Client: The target is the sterol carrier protein from Pyrobaculum: MEKITEWVDAFNKIARNENNFHSFYIYKTGEDIQATLTLEEVAPVEQCRGGSFAAATVAMQGGKATLEMTTGTYKKCPTATGYAADYTKTAAERLDLGDDPELLNYVKSIKNEGDFIALLEAVIQAAASQ

The starting nanobody is: EVQLLESGGGEVQPGGSLRLSCAASGFTMSNYWNSWYRQAPGKQREWVSVILHVGNTAYAESVKGRFTISRDNAKNTLYLQMSSLRAEDTAVYYCTSKRFIDLRTGTTERYWGQGTLVTVKP

Predicted starting complex, target first:
Amino acid sequence: MEKITEWVDAFNKIARNENNFHSFYIYKTGEDIQATLTLEEVAPVEQCRGGSFAAATVAMQGGKATLEMTTGTYKKCPTATGYAADYTKTAAERLDLGDDPELLNYVKSIKNEGDFIALLEAVIQAAASQ
Amino acid sequence: EVQLLESGGGEVQPGGSLRLSCAASGFTMSNYWNSWYRQAPGKQREWVSVILHVGNTAYAESVKGRFTISRDNAKNTLYLQMSSLRAEDTAVYYCTSKRFIDLRTGTTERYWGQGTLVTVKP
């Protein structure tokens, strides 16, 4: 309950910063699915890029869906071929969303961030009404 | 008293169209996830489509592009528009409404209708 609200506040704080980076990734392997939304503050950190982050991951594994919501700090440092990144989690909340067919099939149908945000809103609304 | 009442089933030729309706009473459907399921003779009941309380939708692969789920909040009614019907769509179609899981207790409310028969002639 309170940790979900804290995550939303952290996410919104980064979103209001004009220097942020937003990414959304979906990984599917067989029946297993992982979709992650990440928002990162972009600031200089010890000759690297870094700052706060907020991330939410929906995973479907073993016929169940879960949501993990994390916040923390990160640092991405240039290398010869790209970047080396370190993420330090400072808070995490893991929720069991269950195994109802409409839930699992909705998760399987996530194609983009809008589909993901619709599910995240359902979780946030459920937490607020409890 | 909570009720879900399906209607609109019937016989149709292959390639035809039908619109199923599900009228809800005793609760506000737009606060729930609303779904259609179907059960063909001798088979397990299978999920067909869902509309979330926020309005996003998803479809079983076998019906994508042919079926459209919608909800009329003013009439408290769920619809399934079925087009390009095939023999394998023959089934009893069920309306169901469920609340998202209670994150504290792990419990949920779910209501089922009694079903409406759709027959697509060979």

Consultant: Every structure and outcome here comes from a computational prediction, with nothing measured in an assay.

Client: The first mutant of the binder has N to W at position 56 and T to Y at position 96. What happens?

Consultant: Predicted affinity decreases sharply. Originally, N56 rests against the target's Y106 and A118, while T96 grazes its E102. Both replacements are bulky, so crowding is plausible, but the mutant cannot be placed reliably. The starting design remains the reference, the basis for further edits and comparisons.

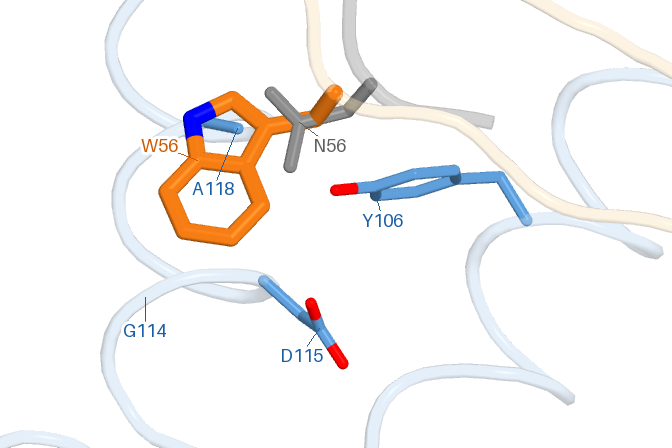
N to W at position 56 near target Y106 and A118, with the old side chain gray, the new one orange and target residues blue. In every panel, a dashed line is a polar contact in that particular model; the discussion ignores those that don't recur across predictions.

Client: What about V to F at position 50 and D to F at position 102?

Consultant: This is a much poorer predicted binder. In the reference, V50 meets target E102 and the binder's D102 meets target Q130. A ring may not fit where valine sits, though the mutant's binding geometry is uncertain.

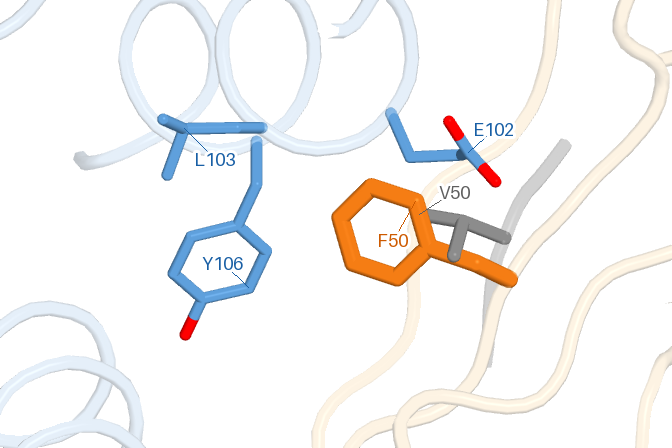
V to F at position 50, near target E102, L103 and Y106.

Client: And L to H at position 52 with R to K at position 110?

Consultant: The modelled interface deteriorates badly, leaving no dependable arrangement. L52 normally lies against target Y106 and A118, and R110 forms a salt bridge with target E102. Histidine is more polar than leucine and lysine has less reach than arginine, so either could matter.

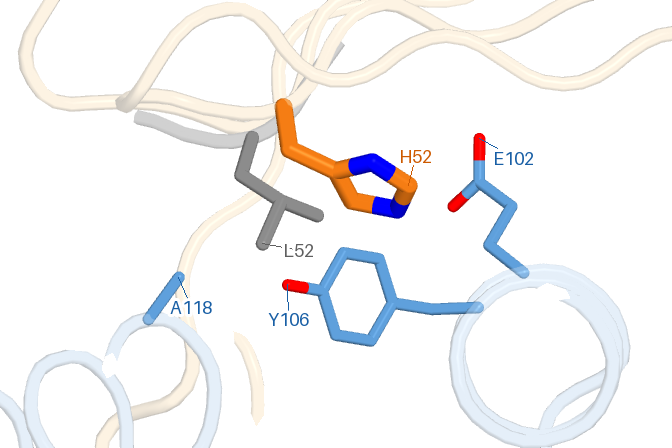
L to H at position 52, near target E102, Y106 and A118.

Client: S to N at position 35 and D to G at position 102?

Consultant: Predicted binding is reduced. The reference's S35 hydrogen-bonds to target E102, and its D102 touches target Q130. Asparagine might be too long for that bond, or glycine might loosen CDR3, but the mutant's contacts are unresolved.

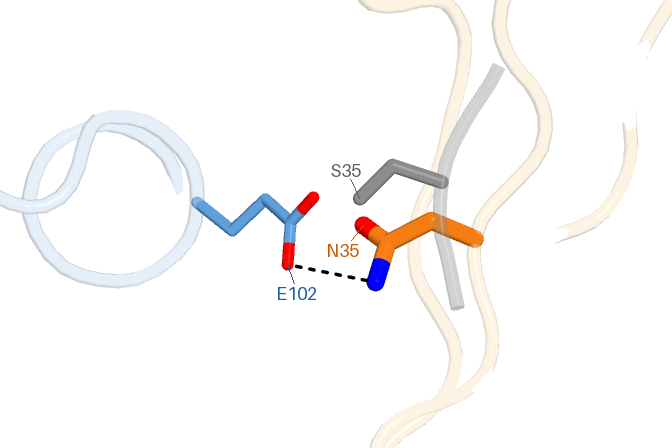
S to N at position 35, beside target E102.

Client: N to K at position 56 and F to V at position 100?

Consultant: Predicted affinity increases greatly, and this mutant becomes the reference. K56 keeps the contacts with target Y106 and A118, reaches G114 and forms a salt bridge with D115, a plausible source of the gain. V100 gives up phenylalanine's packing against target L97, V123 and A126, while the binder's I101 gains a backbone hydrogen bond to target Q130. Neither edit can be credited alone.

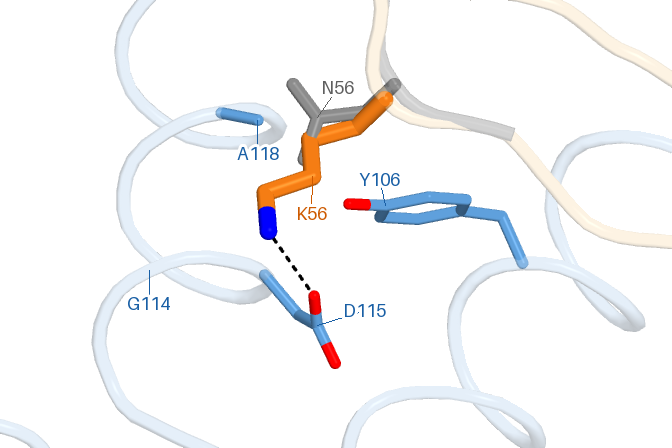
N to K at position 56, near target Y106, G114, D115 and A118.

Client: How about H to N at position 53 and T to E at position 107?

Consultant: Predicted binding is essentially unchanged, so the reference stays. N53 preserves the hydrogen bond to target Q125 and adds one to the backbone of A122, while the binder's L52 leaves target A118. Position 107 makes no lasting contact either way.

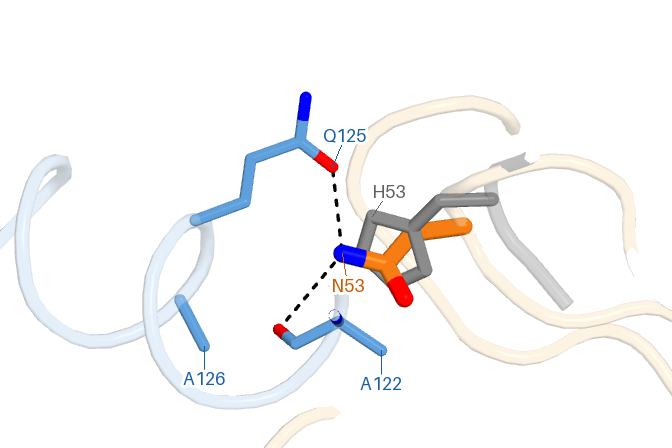
H to N at position 53, near target A122, Q125 and A126.

Client: T to V at position 57 and T to H at position 108?

Consultant: The mutant is expected to be a far weaker binder. Before and after, position 57 only brushes target Y106 and position 108 only brushes target D100. A faint touch on target S109 disappears, but the contacts don't explain such a drop.

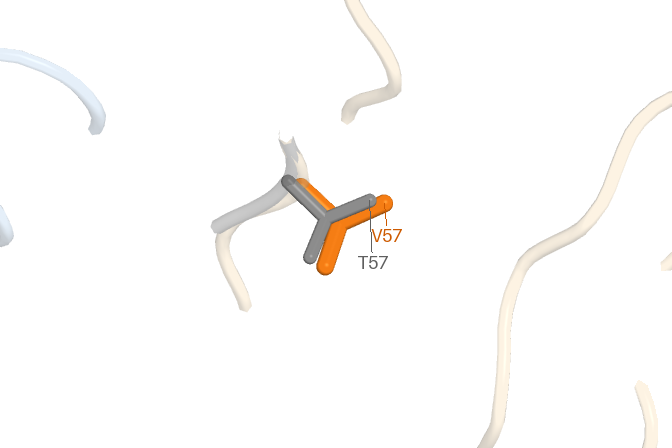
T to V at position 57, with no target residue close enough to draw.

Client: V to I at position 50 with H to N at position 53?

Consultant: Predicted binding is greatly reduced. I50 still meets target E102, and N53 bonds to the backbone of target A122 but loses Q125. Since N53 is tolerated in the earlier pairing, I suspect isoleucine's extra bulk.

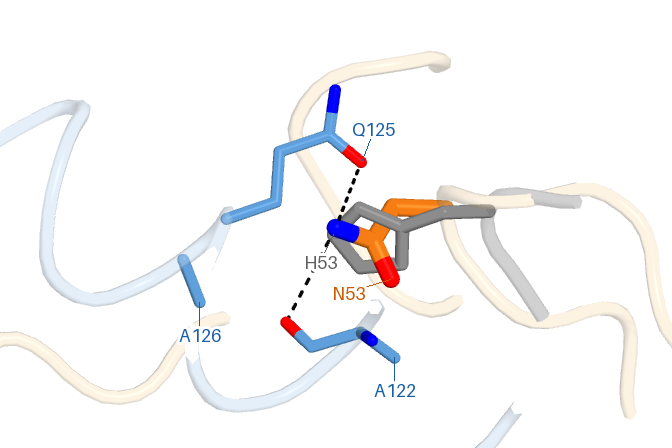
H to N at position 53, with target A122, Q125 and A126.

Client: And H to N at position 53 with V to Y at position 100?

Consultant: The modelled interface improves, and both edits enter the reference. Where valine only skims target A126 and Q130, Y100 lies against target L97 and hydrogen-bonds to its backbone. N53 trades target Q125 for the A122 backbone, and the binder's I101 loses its bond to target Q130. Tyrosine's ring and hydroxyl look like the likelier help, though that edit is not isolated.

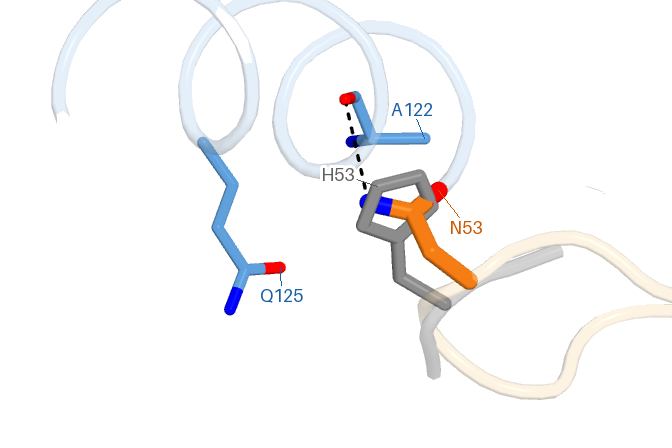
H to N at position 53, beside target A122 and Q125.

Client: V to A at position 50 and N to R at position 53?

Consultant: Predicted affinity decreases steeply, and no trustworthy complex emerges. Alanine may leave a gap beside target E102, while arginine may be too long to reproduce asparagine's bond to the backbone of target A122.

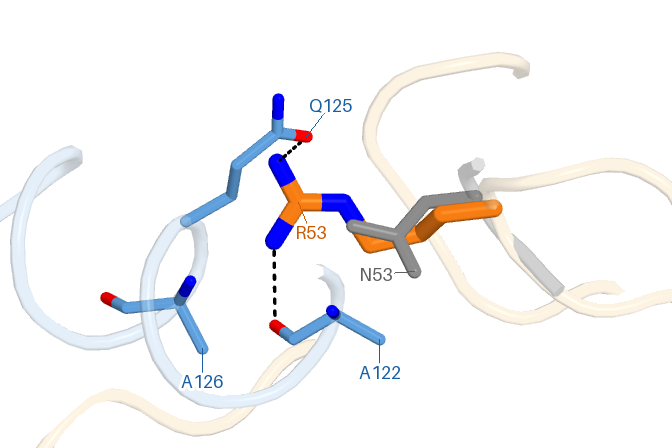
N to R at position 53, near target A122, Q125 and A126.

Client: What of K to N at position 56 and R to Y at position 104?

Consultant: Predicted binding is about the same, and neither edit is kept. N56 loses the salt bridge to target D115. Y104, replacing a loosely engaged arginine, settles against target E93 and L95 and hydrogen-bonds to E93 and the backbone of M1. Loss and gain may cancel.

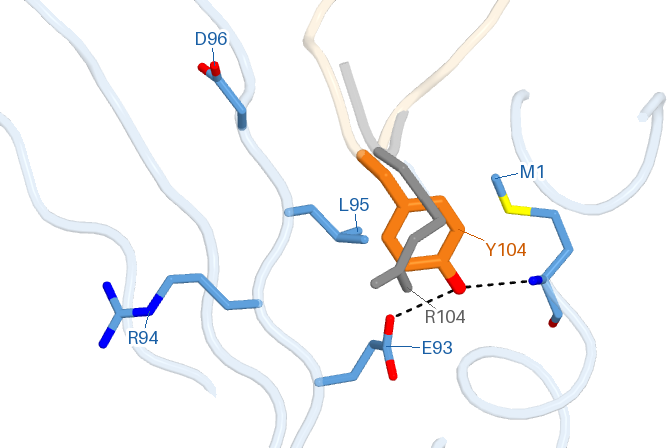
R to Y at position 104, near target M1, E93 and L95.

Client: K to N at position 98 and D to G at position 102?

Consultant: That gives a poorer predicted binder. K98 lies against target D100 and E102, forming a salt bridge with D100, whereas N98 offers only a hydrogen bond to D100. The binder's position 102 hardly engages either way. Losing a positive charge beside these acids probably hurts, although glycine appears in both this loss and an earlier one.

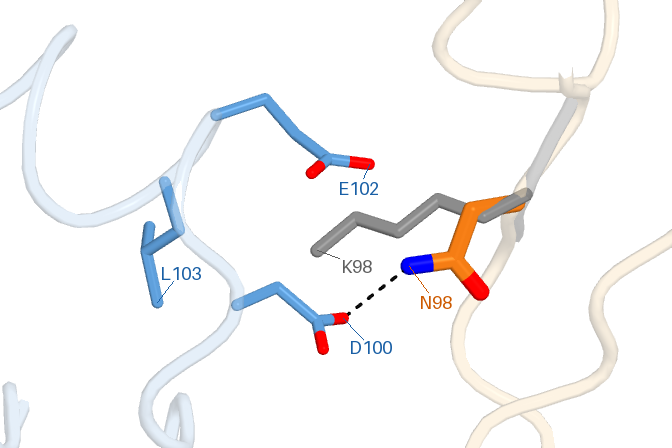
K to N at position 98, near target D100, E102 and L103.

Client: W to Y at position 33 and N to V at position 53?

Consultant: The modelled interface deteriorates severely. W33 spans target E102, L103, L119 and A122. The smaller Y33 gains a hydrogen bond to target D100 but no longer reaches L119 or A122, and V53 loses the bond to that alanine's backbone. Both edits appear to loosen the hold on this helix.

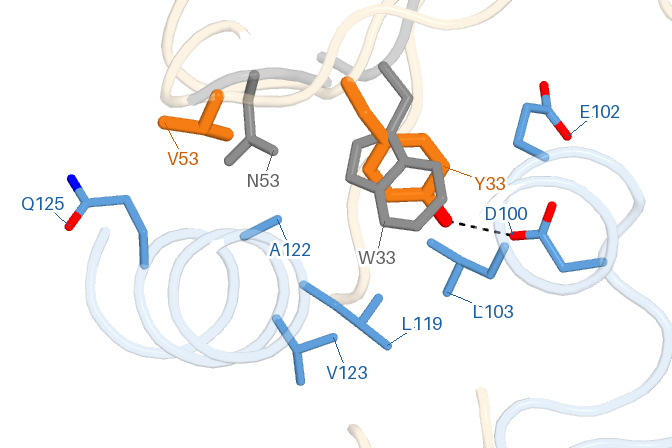
W to Y at position 33 and N to V at position 53, near target D100, E102, L119 and A122.

Client: S to V at position 35 and L to W at position 103?

Consultant: Predicted affinity holds roughly level, so the reference stands. V35 meets target E102 more fully than serine does. W103 loses target V123 and A127 but retains L95 and the backbone-to-backbone bond with D96. That bond needs no particular side chain, which may explain the tolerance.

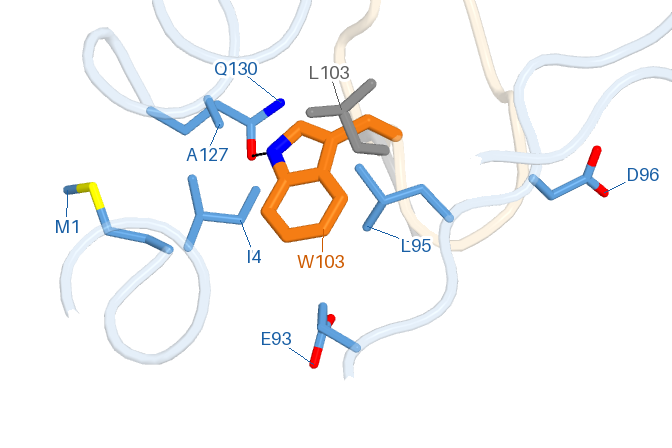
L to W at position 103, near target L95, D96 and A127.

Client: W to P at position 33 and V to K at position 50?

Consultant: A much weaker binder is expected, with no reliable placement on the target. Proline removes tryptophan's broad contact, including target L103 and L119, and may distort the backbone. Lysine may not fit valine's space beside target E102.

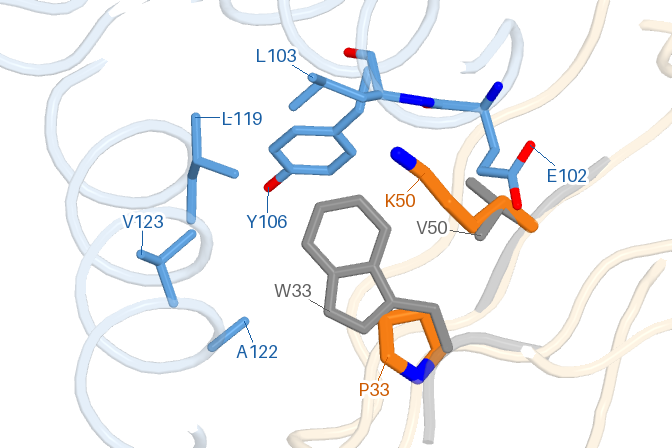
W to P at position 33 and V to K at position 50, laid onto the reference's pose near target E102, L103 and L119.

Client: V to R at position 50 and D to H at position 102?

Consultant: Predicted binding is heavily reduced, and the mutant's position on the target is uncertain. The reference's D102 has no stable contact, so suspicion falls on arginine. Its charge complements target E102, but it is probably too large to replace the V50 lying against that residue.

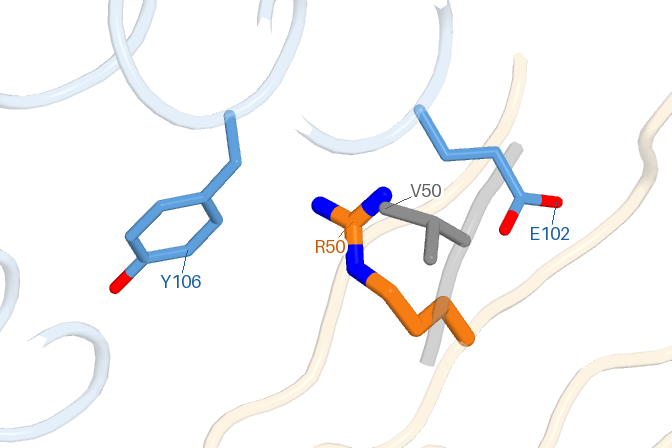
V to R at position 50, near target E102 and Y106.

Client: Which design comes out best overall?

Consultant: The current reference, a far better predicted binder than the start. Its net edits are H to N at position 53, N to K at position 56 and F to Y at position 100: EVQLLESGGGEVQPGGSLRLSCAASGFTMSNYWNSWYRQAPGKQREWVSVILNVGKTAYAESVKGRFTISRDNAKNTLYLQMSSLRAEDTAVYYCTSKRYIDLRTGTTERYWGQGTLVTVKP

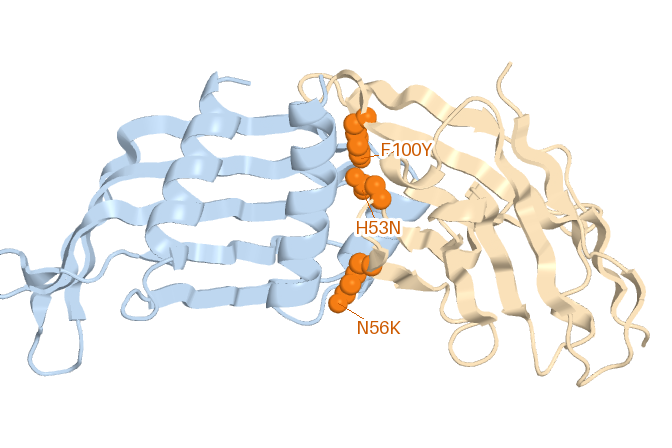
The whole final complex, with the target pale blue, the binder pale orange and side chains that differ from the start as orange spheres.

Client: So what does this target want from a binder?

Consultant: The predictions favor positive side chains facing its acids: K98 and R110 at target D100 and E102, and K56 at target D115. The binder's Y37, W47 and V50 also surround E102. Against the target's helices, they favor a broad aromatic at W33, nonpolar L52 and V54, and a compact hydrogen-bonding residue at N53. Along its strand, the binder's Y100 and L103 combine packing with bonds to the backbone of target L97 and D96, respectively.

They argue against shrinking W33, making L52 polar, neutralizing K98 and especially replacing V50, since every mutant altered there fares far worse, whether the substitute is smaller, larger or charged. Because the edits come in pairs, these preferences for individual positions remain inferences.